The starting design was a nanobody (VHH) modelled with its CDR1 and CDR3 loops resting against a sulfite reductase from Desulfovibrionales.

Target sequence: MATVEFKGNNFEVDEDGFLQRFEDWNPDWVEFVMESEGIKEMTDEHQKVLDFLQDYYKKNGIAPMVRILSKVTGYKLKHIYELFPSGPGKGACKMAGLPKPTGCV

Starting binder sequence: QVQLVETGGGSVQAGDSLTLSCAASERLYFIKIMGWYRQVPGKEREPVAALRTSDGSTNYADSVEGRFTISRDNAKNTMYLRMSSLKPEDTAVYYCAAELRSGRYDPEVYWGQGTQVTVSS

Backbone model:
Amino acid sequence: MATVEFKGNNFEVDEDGFLQRFEDWNPDWVEFVMESEGIKEMTDEHQKVLDFLQDYYKKNGIAPMVRILSKVTGYKLKHIYELFPSGPGKGACKMAGLPKPTGCV
Amino acid sequence: QVQLVETGGGSVQAGDSLTLSCAASERLYFIKIMGWYRQVPGKEREPVAALRTSDGSTNYADSVEGRFTISRDNAKNTMYLRMSSLKPEDTAVYYCAAELRSGRYDPEVYWGQGTQVTVSS
């Protein structure tokens, strides 16, 4: 258990750096994770993926499977790795503030 | 701290046009809704126009529909309110607002400081 201070936020994270509570998520969390992921620029494609992940999680209580993410966004898995170097789980789901995925990723 | 900055306010005659601009002092990510509100002294702040970023859909207060147009320049990340056929009753302080995504059910909303629009008869 650790706390990350960033831009006046105190984010509680698990041992793998995932946000403990989705309710603590705000856009500053994304900026914090961008640094560790080496993402220099938040593009519309990044935001589309993260928006979908959050909307799906709010509705269903779990992260979507990668195939669902790919189908809905229209992005192939290779492109998702280009956007998020650590992939859909450790990259995109983490940045979206979702809990560590239990199914796919 | 990020601030929204309104520009373009001023004094005009009834029937004139004015365009307000709203830009963030630094880049904002995950804006869900941008909008314009106005407040006449002694009254509550009321919504004027809103733009949903996901699909570009717009909403207008009945009192301004057909006269005001909200638009966005994605390249500059700037929102505009084009006000035409201005009336004295449009006199107010106009505020820009940005609603960001949040993990909470209640959205986080950033407000500008306001810009005065005065319409003389």
């Amino acid at each position: 258990m650790a706390t990350v201070e960033f831009k006046g936020n105190n984010f509680e994270v698990d041992e793998d750096g995932f946000l403990q509570r989705f309710e603590d998520w705000n856009p500053d969390w994304v900026e914090f994770v961008m640094e560790s992921e080496g993402i220099k620029e938040m593009t519309d494609e990044h935001q589309k993926v993260l928006d979908f992940l959050q909307d799906y999680y709010k509705k269903n209580g779990i992260a979507p499977m990668v195939r669902i993410l790919s189908k809905v966004t229209g992005y192939k898995l290779k492109h998702i790795y280009e956007l998020f170097p650590s992939g859909p789980g450790k990259g995109a789901c983490k940045m979206a503030g979702l809990p560590k995925p239990t199914g796919c990723v | 701290q990020v601030q929204l900055v309104e520009t373009g306010g001023g004094s005009v005659q009834a029937g004139d046009s004015l365009t307000l601009s709203c830009a963030a002092s630094e880049r904002l990510y995950f804006i869900k809704i941008m909008g314009w509100y106005r407040q006449v002294p002694g009254k509550e702040r009321e919504p004027v126009a809103a733009l949903r970023t996901s699909d570009g859909s717009t909403n207008y207060a009945d009192s301004v529909e057909g006269r005001f147009t909200i638009s966005r320049d994605n390249a500059k990340n700037t929102m505009y309110l084009r006000m035409s056929s201005l009336k004295p009753e449009d006199t107010a302080v106009y505020y820009c607002a940005a609603e960001l995504r949040s993990g909470r059910y209640d959205p986080e909303v950033y407000w500008g400081q306001g810009t005065q629009v005065t319409v003389s008869s």

Residues are numbered sequentially along each chain, not by an antibody scheme. From CDR1, Tyr29 and Phe30 lay on a patch that included target Trp25, Pro27 and Met42. From CDR3, Arg101 reached target Asp51 and Asp55, while Gly103 made a backbone-to-backbone hydrogen bond with target Trp25. All structures and binding outcomes here were computed, not measured.

## Variant 1: positions 29 and 101

Binder Tyr29 was changed to His and Arg101 to Val. The tyrosine had rested on target Glu31 and Met42, while the arginine had lain against Trp25 and formed salt bridges with Asp51 and Asp55. When both replacements were applied, predicted binding fell sharply. No reliable pose emerged, perhaps because valine could neither reach nor pair with the aspartates.

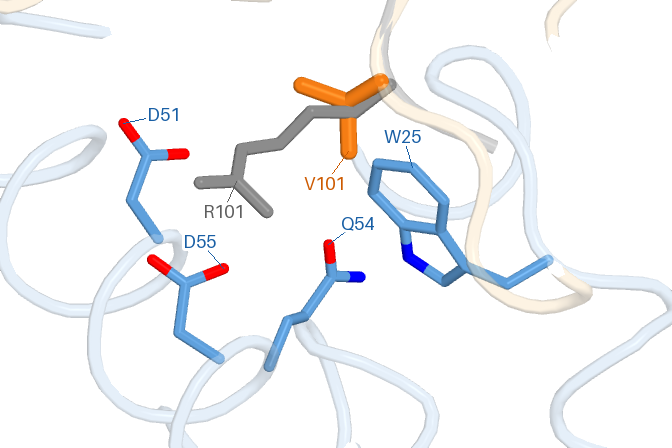
Arg101 to Val, laid onto the earlier pose, with the old side chain gray, the new one orange and target Trp25, Asp51 and Asp55 blue. Here and below, any dashes link polar atoms that lie close in one sampled model; the text follows the consensus of the predictions, so the two can differ.

## Variant 2: positions 30 and 101

Binder Phe30, which had contacted target Trp25, Pro27, Val30, Gln47 and Leu50, was changed to Leu, and the salt-bridging Arg101 to Gln. The replacements greatly reduced predicted affinity. The binder could not be placed with confidence, and either the missing ring or the missing charge may have been responsible.

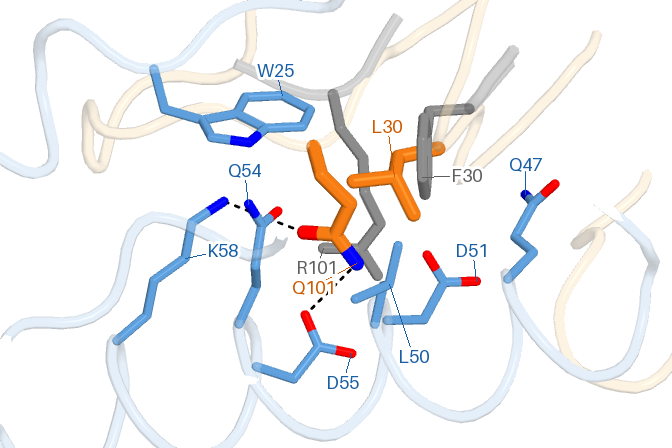
Phe30 to Leu and Arg101 to Gln, with target Trp25, Gln47, Asp51 and Asp55.

## Variant 3: positions 101 and 103

Binder Arg101 to Leu was combined with Gly103 to Val, altering two residues that had touched target Trp25. Against the running best, the prediction was far worse. No dependable pose was found. Leucine offered hydrocarbon for packing but no charge for the aspartates, and branched valine may have strained the loop.

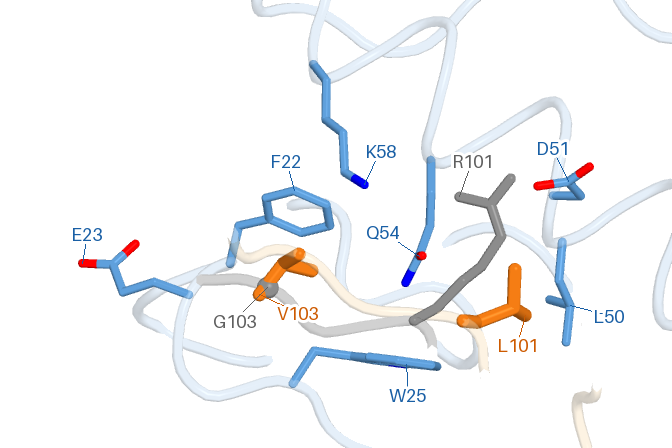
Arg101 to Leu and Gly103 to Val, with target Phe22, Trp25 and Asp51.

## Variant 4: positions 100 and 103

Binder Leu100, which had leaned on target Pro27, was changed to Asn, and Gly103, the backbone partner of target Trp25, to Asp. With these applied, computed binding dropped steeply. The pose was uncertain, and one possible cause was the added negative charge near an already acidic surface.

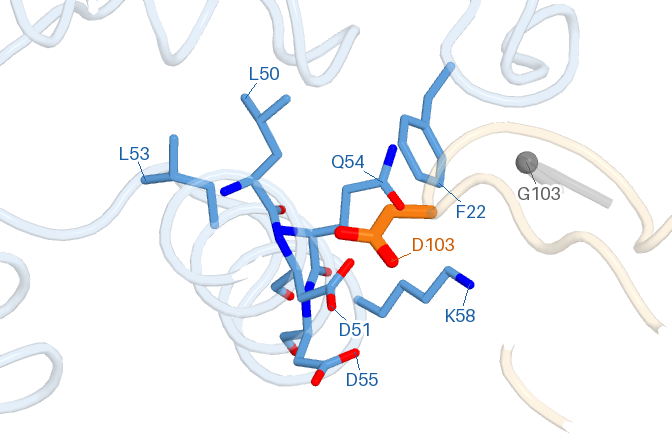
Gly103 to Asp, laid onto the earlier pose, with target Phe22, Asp51, Asp55 and Lys58.

## Variant 5: positions 101 and 104

Binder Arg101 to Leu was now paired with Arg104 to Gly. The first arginine had bridged the target aspartates, whereas the second had only grazed Glu23. The pair severely lowered predicted affinity and left no trustworthy pose. Losing two positive charges plausibly weakened attraction to the target. The starting design remained the running best.

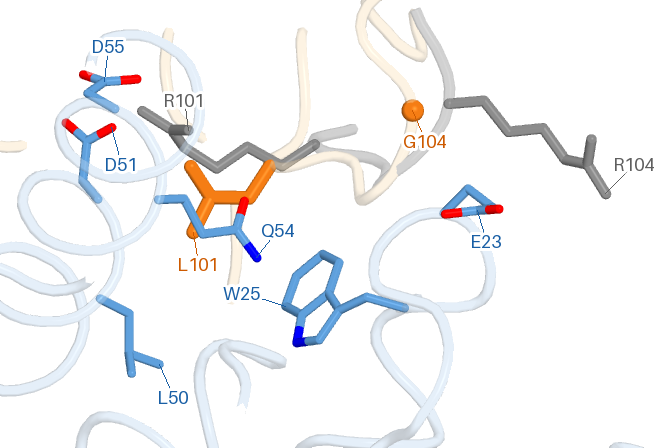
Arg101 to Leu and Arg104 to Gly, with target Glu23, Trp25, Asp51 and Asp55.

## Variant 6: positions 102 and 103

Binder Ser102 was changed to Ile and Gly103 to Ala. Their backbones had hydrogen-bonded to target Lys58 and Trp25, respectively. This variant was predicted to be worse than the running best. Ala103 kept its bond and added packing on target Phe22, Glu23 and Trp25, but Ile102 made only glancing contacts. Loss of the Lys58 bond may have contributed.

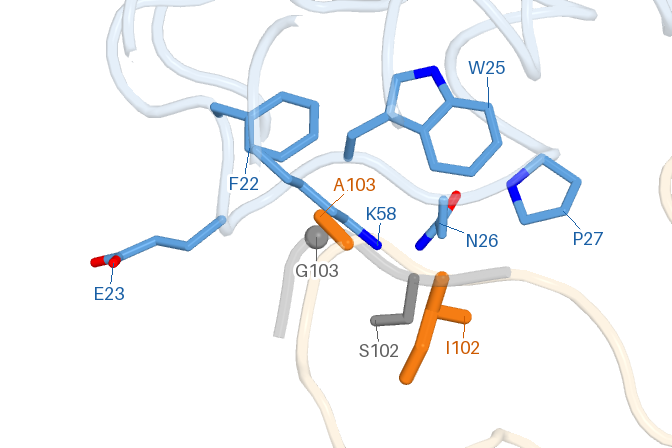
Ser102 to Ile and Gly103 to Ala, with target Phe22, Glu23, Trp25 and Lys58.

## Variant 7: positions 29 and 30

Binder Tyr29, on target Glu31 and Met42, was changed to Trp, and Phe30, on the patch around target Pro27, to Lys. When both were applied, predicted binding rose, and this variant became the running best.

Trp29 kept the tyrosine's partners and took over target Pro27, Val30 and Gln47. Lys30 touched Pro27 and formed salt bridges with target Asp28 and Glu31, although it approached the like-charged Lys7. Elsewhere, binder Ser54 met target Asp51, binder Arg72 paired with target Asp44, and binder Lys32 neared target Lys58. The larger ring apparently did much of the packing of both former aromatics, freeing position 30 for charge pairing.

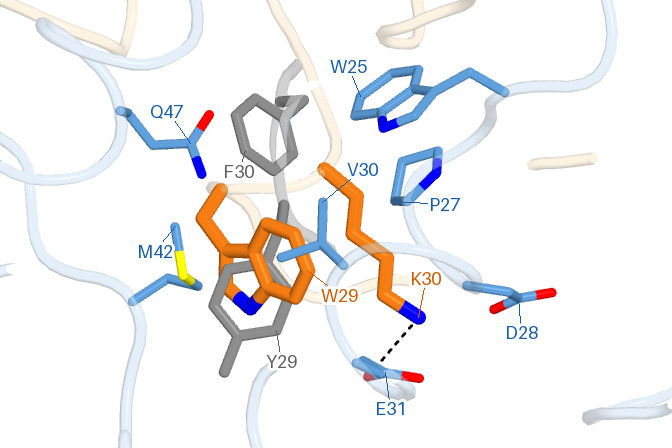
Tyr29 to Trp and Phe30 to Lys, with target Pro27, Asp28, Val30, Glu31 and Met42.

## Variant 8: positions 54 and 105

Binder Ser54 in CDR2, hydrogen-bonded to target Asp51, was changed to Ala, and Tyr105, lying against target Lys58, to Phe. The replacements were about neutral for predicted affinity and were not kept. Ala54 scarcely reached Asp51, while Phe105 still met Lys58, suggesting that neither hydroxyl mattered much.

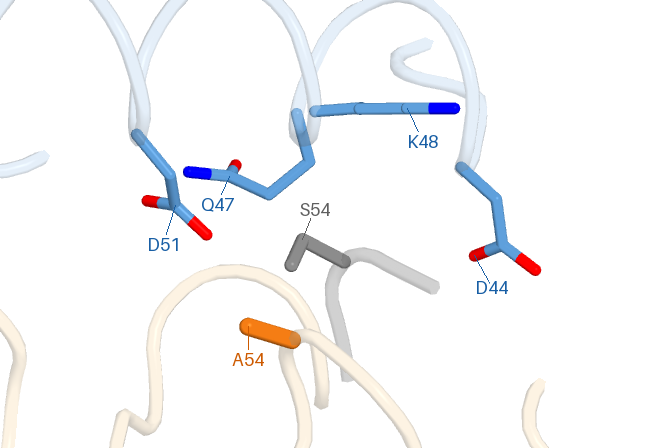
Ser54 to Ala, with target Asp44, Gln47, Lys48 and Asp51.

## Variant 9: positions 100 and 101

Binder Leu100, by now without a steady contact, was changed to Arg, and Arg101, then engaging target Trp25, Gln47 and Asp51, to Lys. The prediction was better than for the running best, so both were carried forward.

Arg100 lay on target Pro27 and formed a salt bridge with Asp28. Lys101 preserved the Asp51 bridge while packing against Trp25 and Pro27. Both side chains have a hydrocarbon stem and a positive tip, which probably suited these rings bordered by acids. The gain came despite binder Lys32 and Arg72 losing salt bridges, Ser102 losing its hydrogen bond, and Glu26 approaching target Asp28.

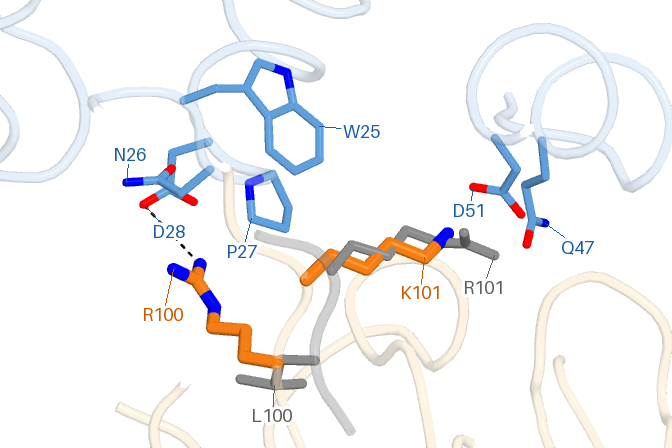
Leu100 to Arg and Arg101 to Lys, with target Trp25, Pro27, Asp28 and Asp51.

## Variant 10: positions 29 and 102

Binder Trp29, spread over the patch around target Val30 and Met42, was changed to Glu, and Ser102, which had brushed target Trp25 and Lys58, to Trp. With both applied, modelled binding fell drastically. No reliable pose remained. Glutamate would have replaced broad packing with a negative charge beside target Glu31, though the bulk of Trp102 may also have interfered.

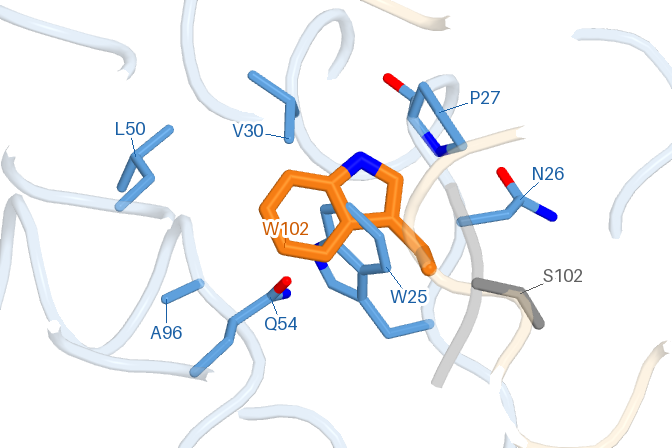
Ser102 to Trp, laid onto the earlier pose, with target Trp25, Asn26 and Pro27.

## Variant 11: positions 103 and 105

Binder Gly103, bonded to the backbone of target Trp25, was changed to Pro, and Tyr105, now without a stable partner, to His. The replacements left predicted affinity about level and were not adopted. Pro103 lost the hydrogen bond but rested on target Phe22, Glu23 and Trp25, and His105 met Lys58. Binder Lys101 gained a hydrogen bond to target Gln47, while it and Trp29 left target Pro27. Gains and losses seemingly cancelled.

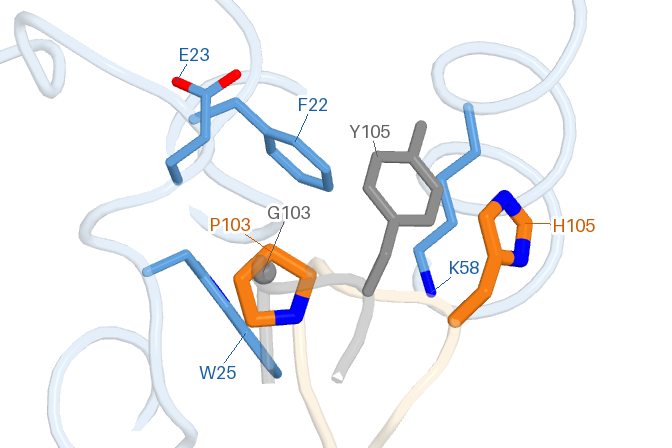
Gly103 to Pro and Tyr105 to His, with target Phe22, Glu23, Trp25 and Lys58.

## Variant 12: positions 100 and 101

Binder Arg100, paired with target Asp28, was changed to Gln, and Lys101, paired with target Asp51, back to Arg. Compared with the running best, the computed result was worse. Arg101 held Asp51, and Gln100 still touched Pro27 but formed no salt bridge. That loss was a likely cause, although binder Trp29 also slipped off target Gln47.

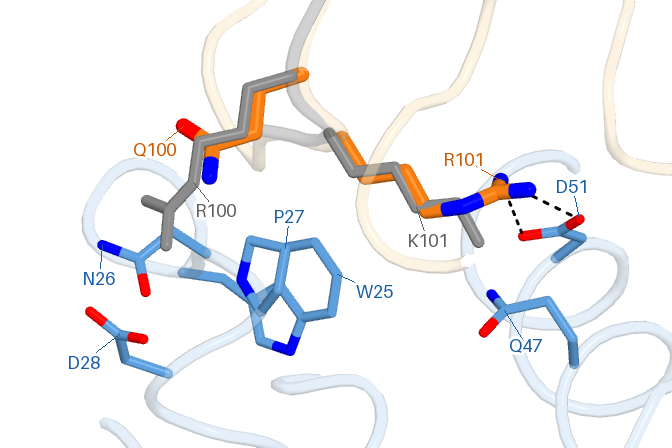
Arg100 to Gln and Lys101 to Arg, with target Trp25, Pro27, Asp28 and Asp51.

## Variant 13: positions 28 and 102

Binder Leu28, which had no lasting target contact, was changed to Phe, and Ser102, in light contact with target Trp25 and Lys58, to Arg. Once these were applied, predicted binding went up, giving a new running best. Phe28 found no steady partner, Arg102 only skimmed target Trp25, Asn26 and Lys58, and binder Lys30 lost its bridge to target Asp28. The contacts did not explain the improvement.

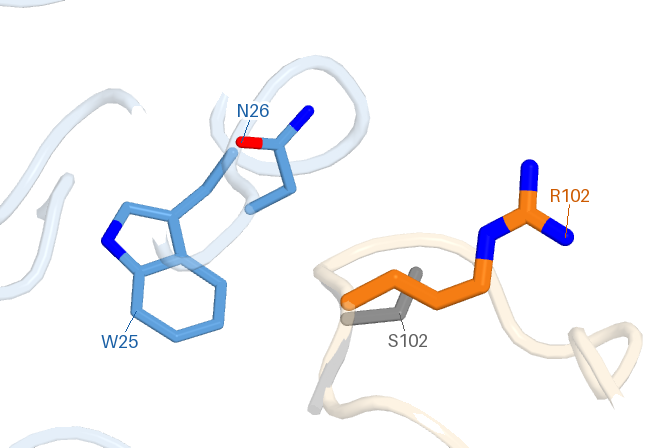
Ser102 to Arg, with target Trp25 and Asn26.

## Variant 14: positions 29 and 100

Binder Trp29 was changed to Val and Arg100 to Ser. Both had touched target Pro27, the tryptophan extending to Met42 and the arginine to Asp28. The replacements strongly reduced predicted affinity. The binder took a different pose in which neither new residue held a contact, probably because the short side chains could not supply the former packing and salt bridge.

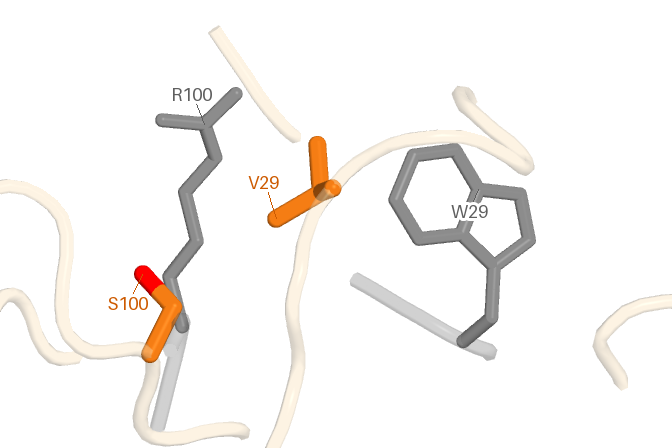
Trp29 to Val and Arg100 to Ser, with the old binder laid onto the new pose and no target residue near enough to draw.

## Variant 15: positions 54 and 102

Binder Ser54, now just grazing target Asp51, was changed to Leu, and Arg102, loosely touching target Trp25, Asn26 and Lys58, to Lys. The variant was predicted to be worse than the running best. Leu54 pressed on Asp51 and Lys102 stayed peripheral, while binder Trp29 gained target Met34 and Lys30 regained Asp28. Covering a carboxylate with hydrocarbon may have been costly, but the contacts gave no clear answer.

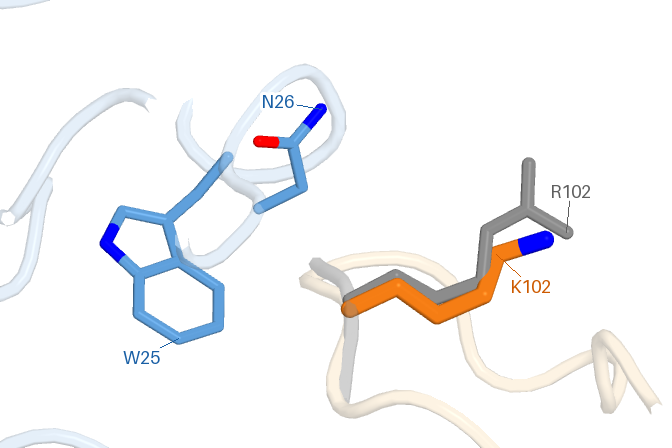
Arg102 to Lys, with target Trp25 and Asn26.

## Variant 16: positions 29 and 101

Binder Trp29, on the patch around target Val30, was changed to His, and Lys101, on target Trp25, Pro27 and Asp51, to Val. With both applied, expected binding dropped far below that of the running best. The pose changed, and neither new residue engaged the target steadily. The smaller ring, the lost charge or both could have dislodged the binder.

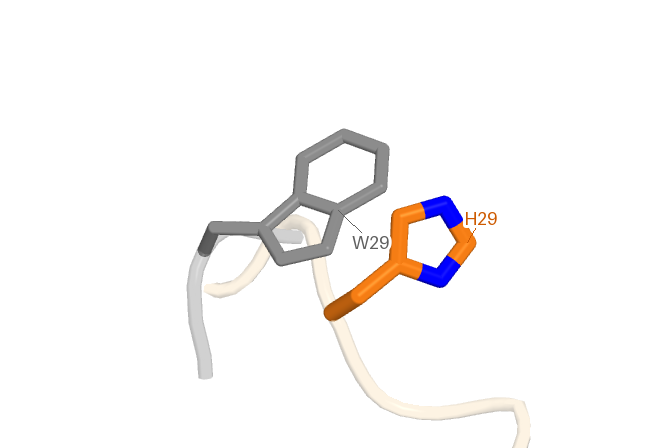
Trp29 to His, with the old binder laid onto the new pose and no target residue near enough to draw.

## The final design

The overall best was variant 13, predicted to bind far better than the start and with a confidently modelled interface. It carried Leu28 to Phe, Tyr29 to Trp, Phe30 to Lys, Leu100 to Arg, Arg101 to Lys and Ser102 to Arg.

Final binder sequence: QVQLVETGGGSVQAGDSLTLSCAASERFWKIKIMGWYRQVPGKEREPVAALRTSDGSTNYADSVEGRFTISRDNAKNTMYLRMSSLKPEDTAVYYCAAERKRGRYDPEVYWGQGTQVTVSS

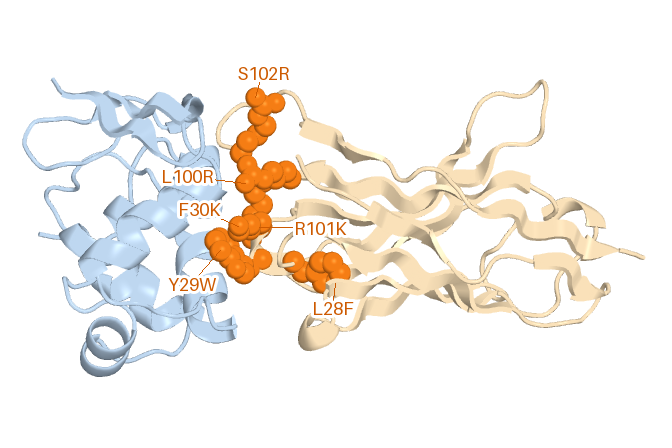
The final complex, with the target pale blue, the binder pale orange and side chains that differ from the start as orange spheres.

## What the target wants from a binder

Because replacements always came in pairs, preferences at single positions remained inferences. The predictions favored a large aromatic at binder position 29, with tryptophan covering target Pro27, Val30, Glu31, Met42 and Gln47. Around it they favored long, positive side chains: Lys30 for target Glu31, Arg100 for Asp28, and Lys101 lying along Trp25 to reach Asp51.

Binder Gly103 supplied a backbone bond to target Trp25, although proline was tolerated alongside His105, and Arg104 rested on target Glu23. Binder Phe28 and Arg102 were favored together for no evident structural reason, while the hydroxyls at positions 54 and 105 appeared dispensable.

The predictions disfavored every variant with an uncharged residue at 101, a smaller side chain than tyrosine at 29, an added acid at the interface, or the charge of Arg100 removed. Overall, they favored a binder that covered the target's exposed nonpolar patch and met the surrounding acids with positive charge.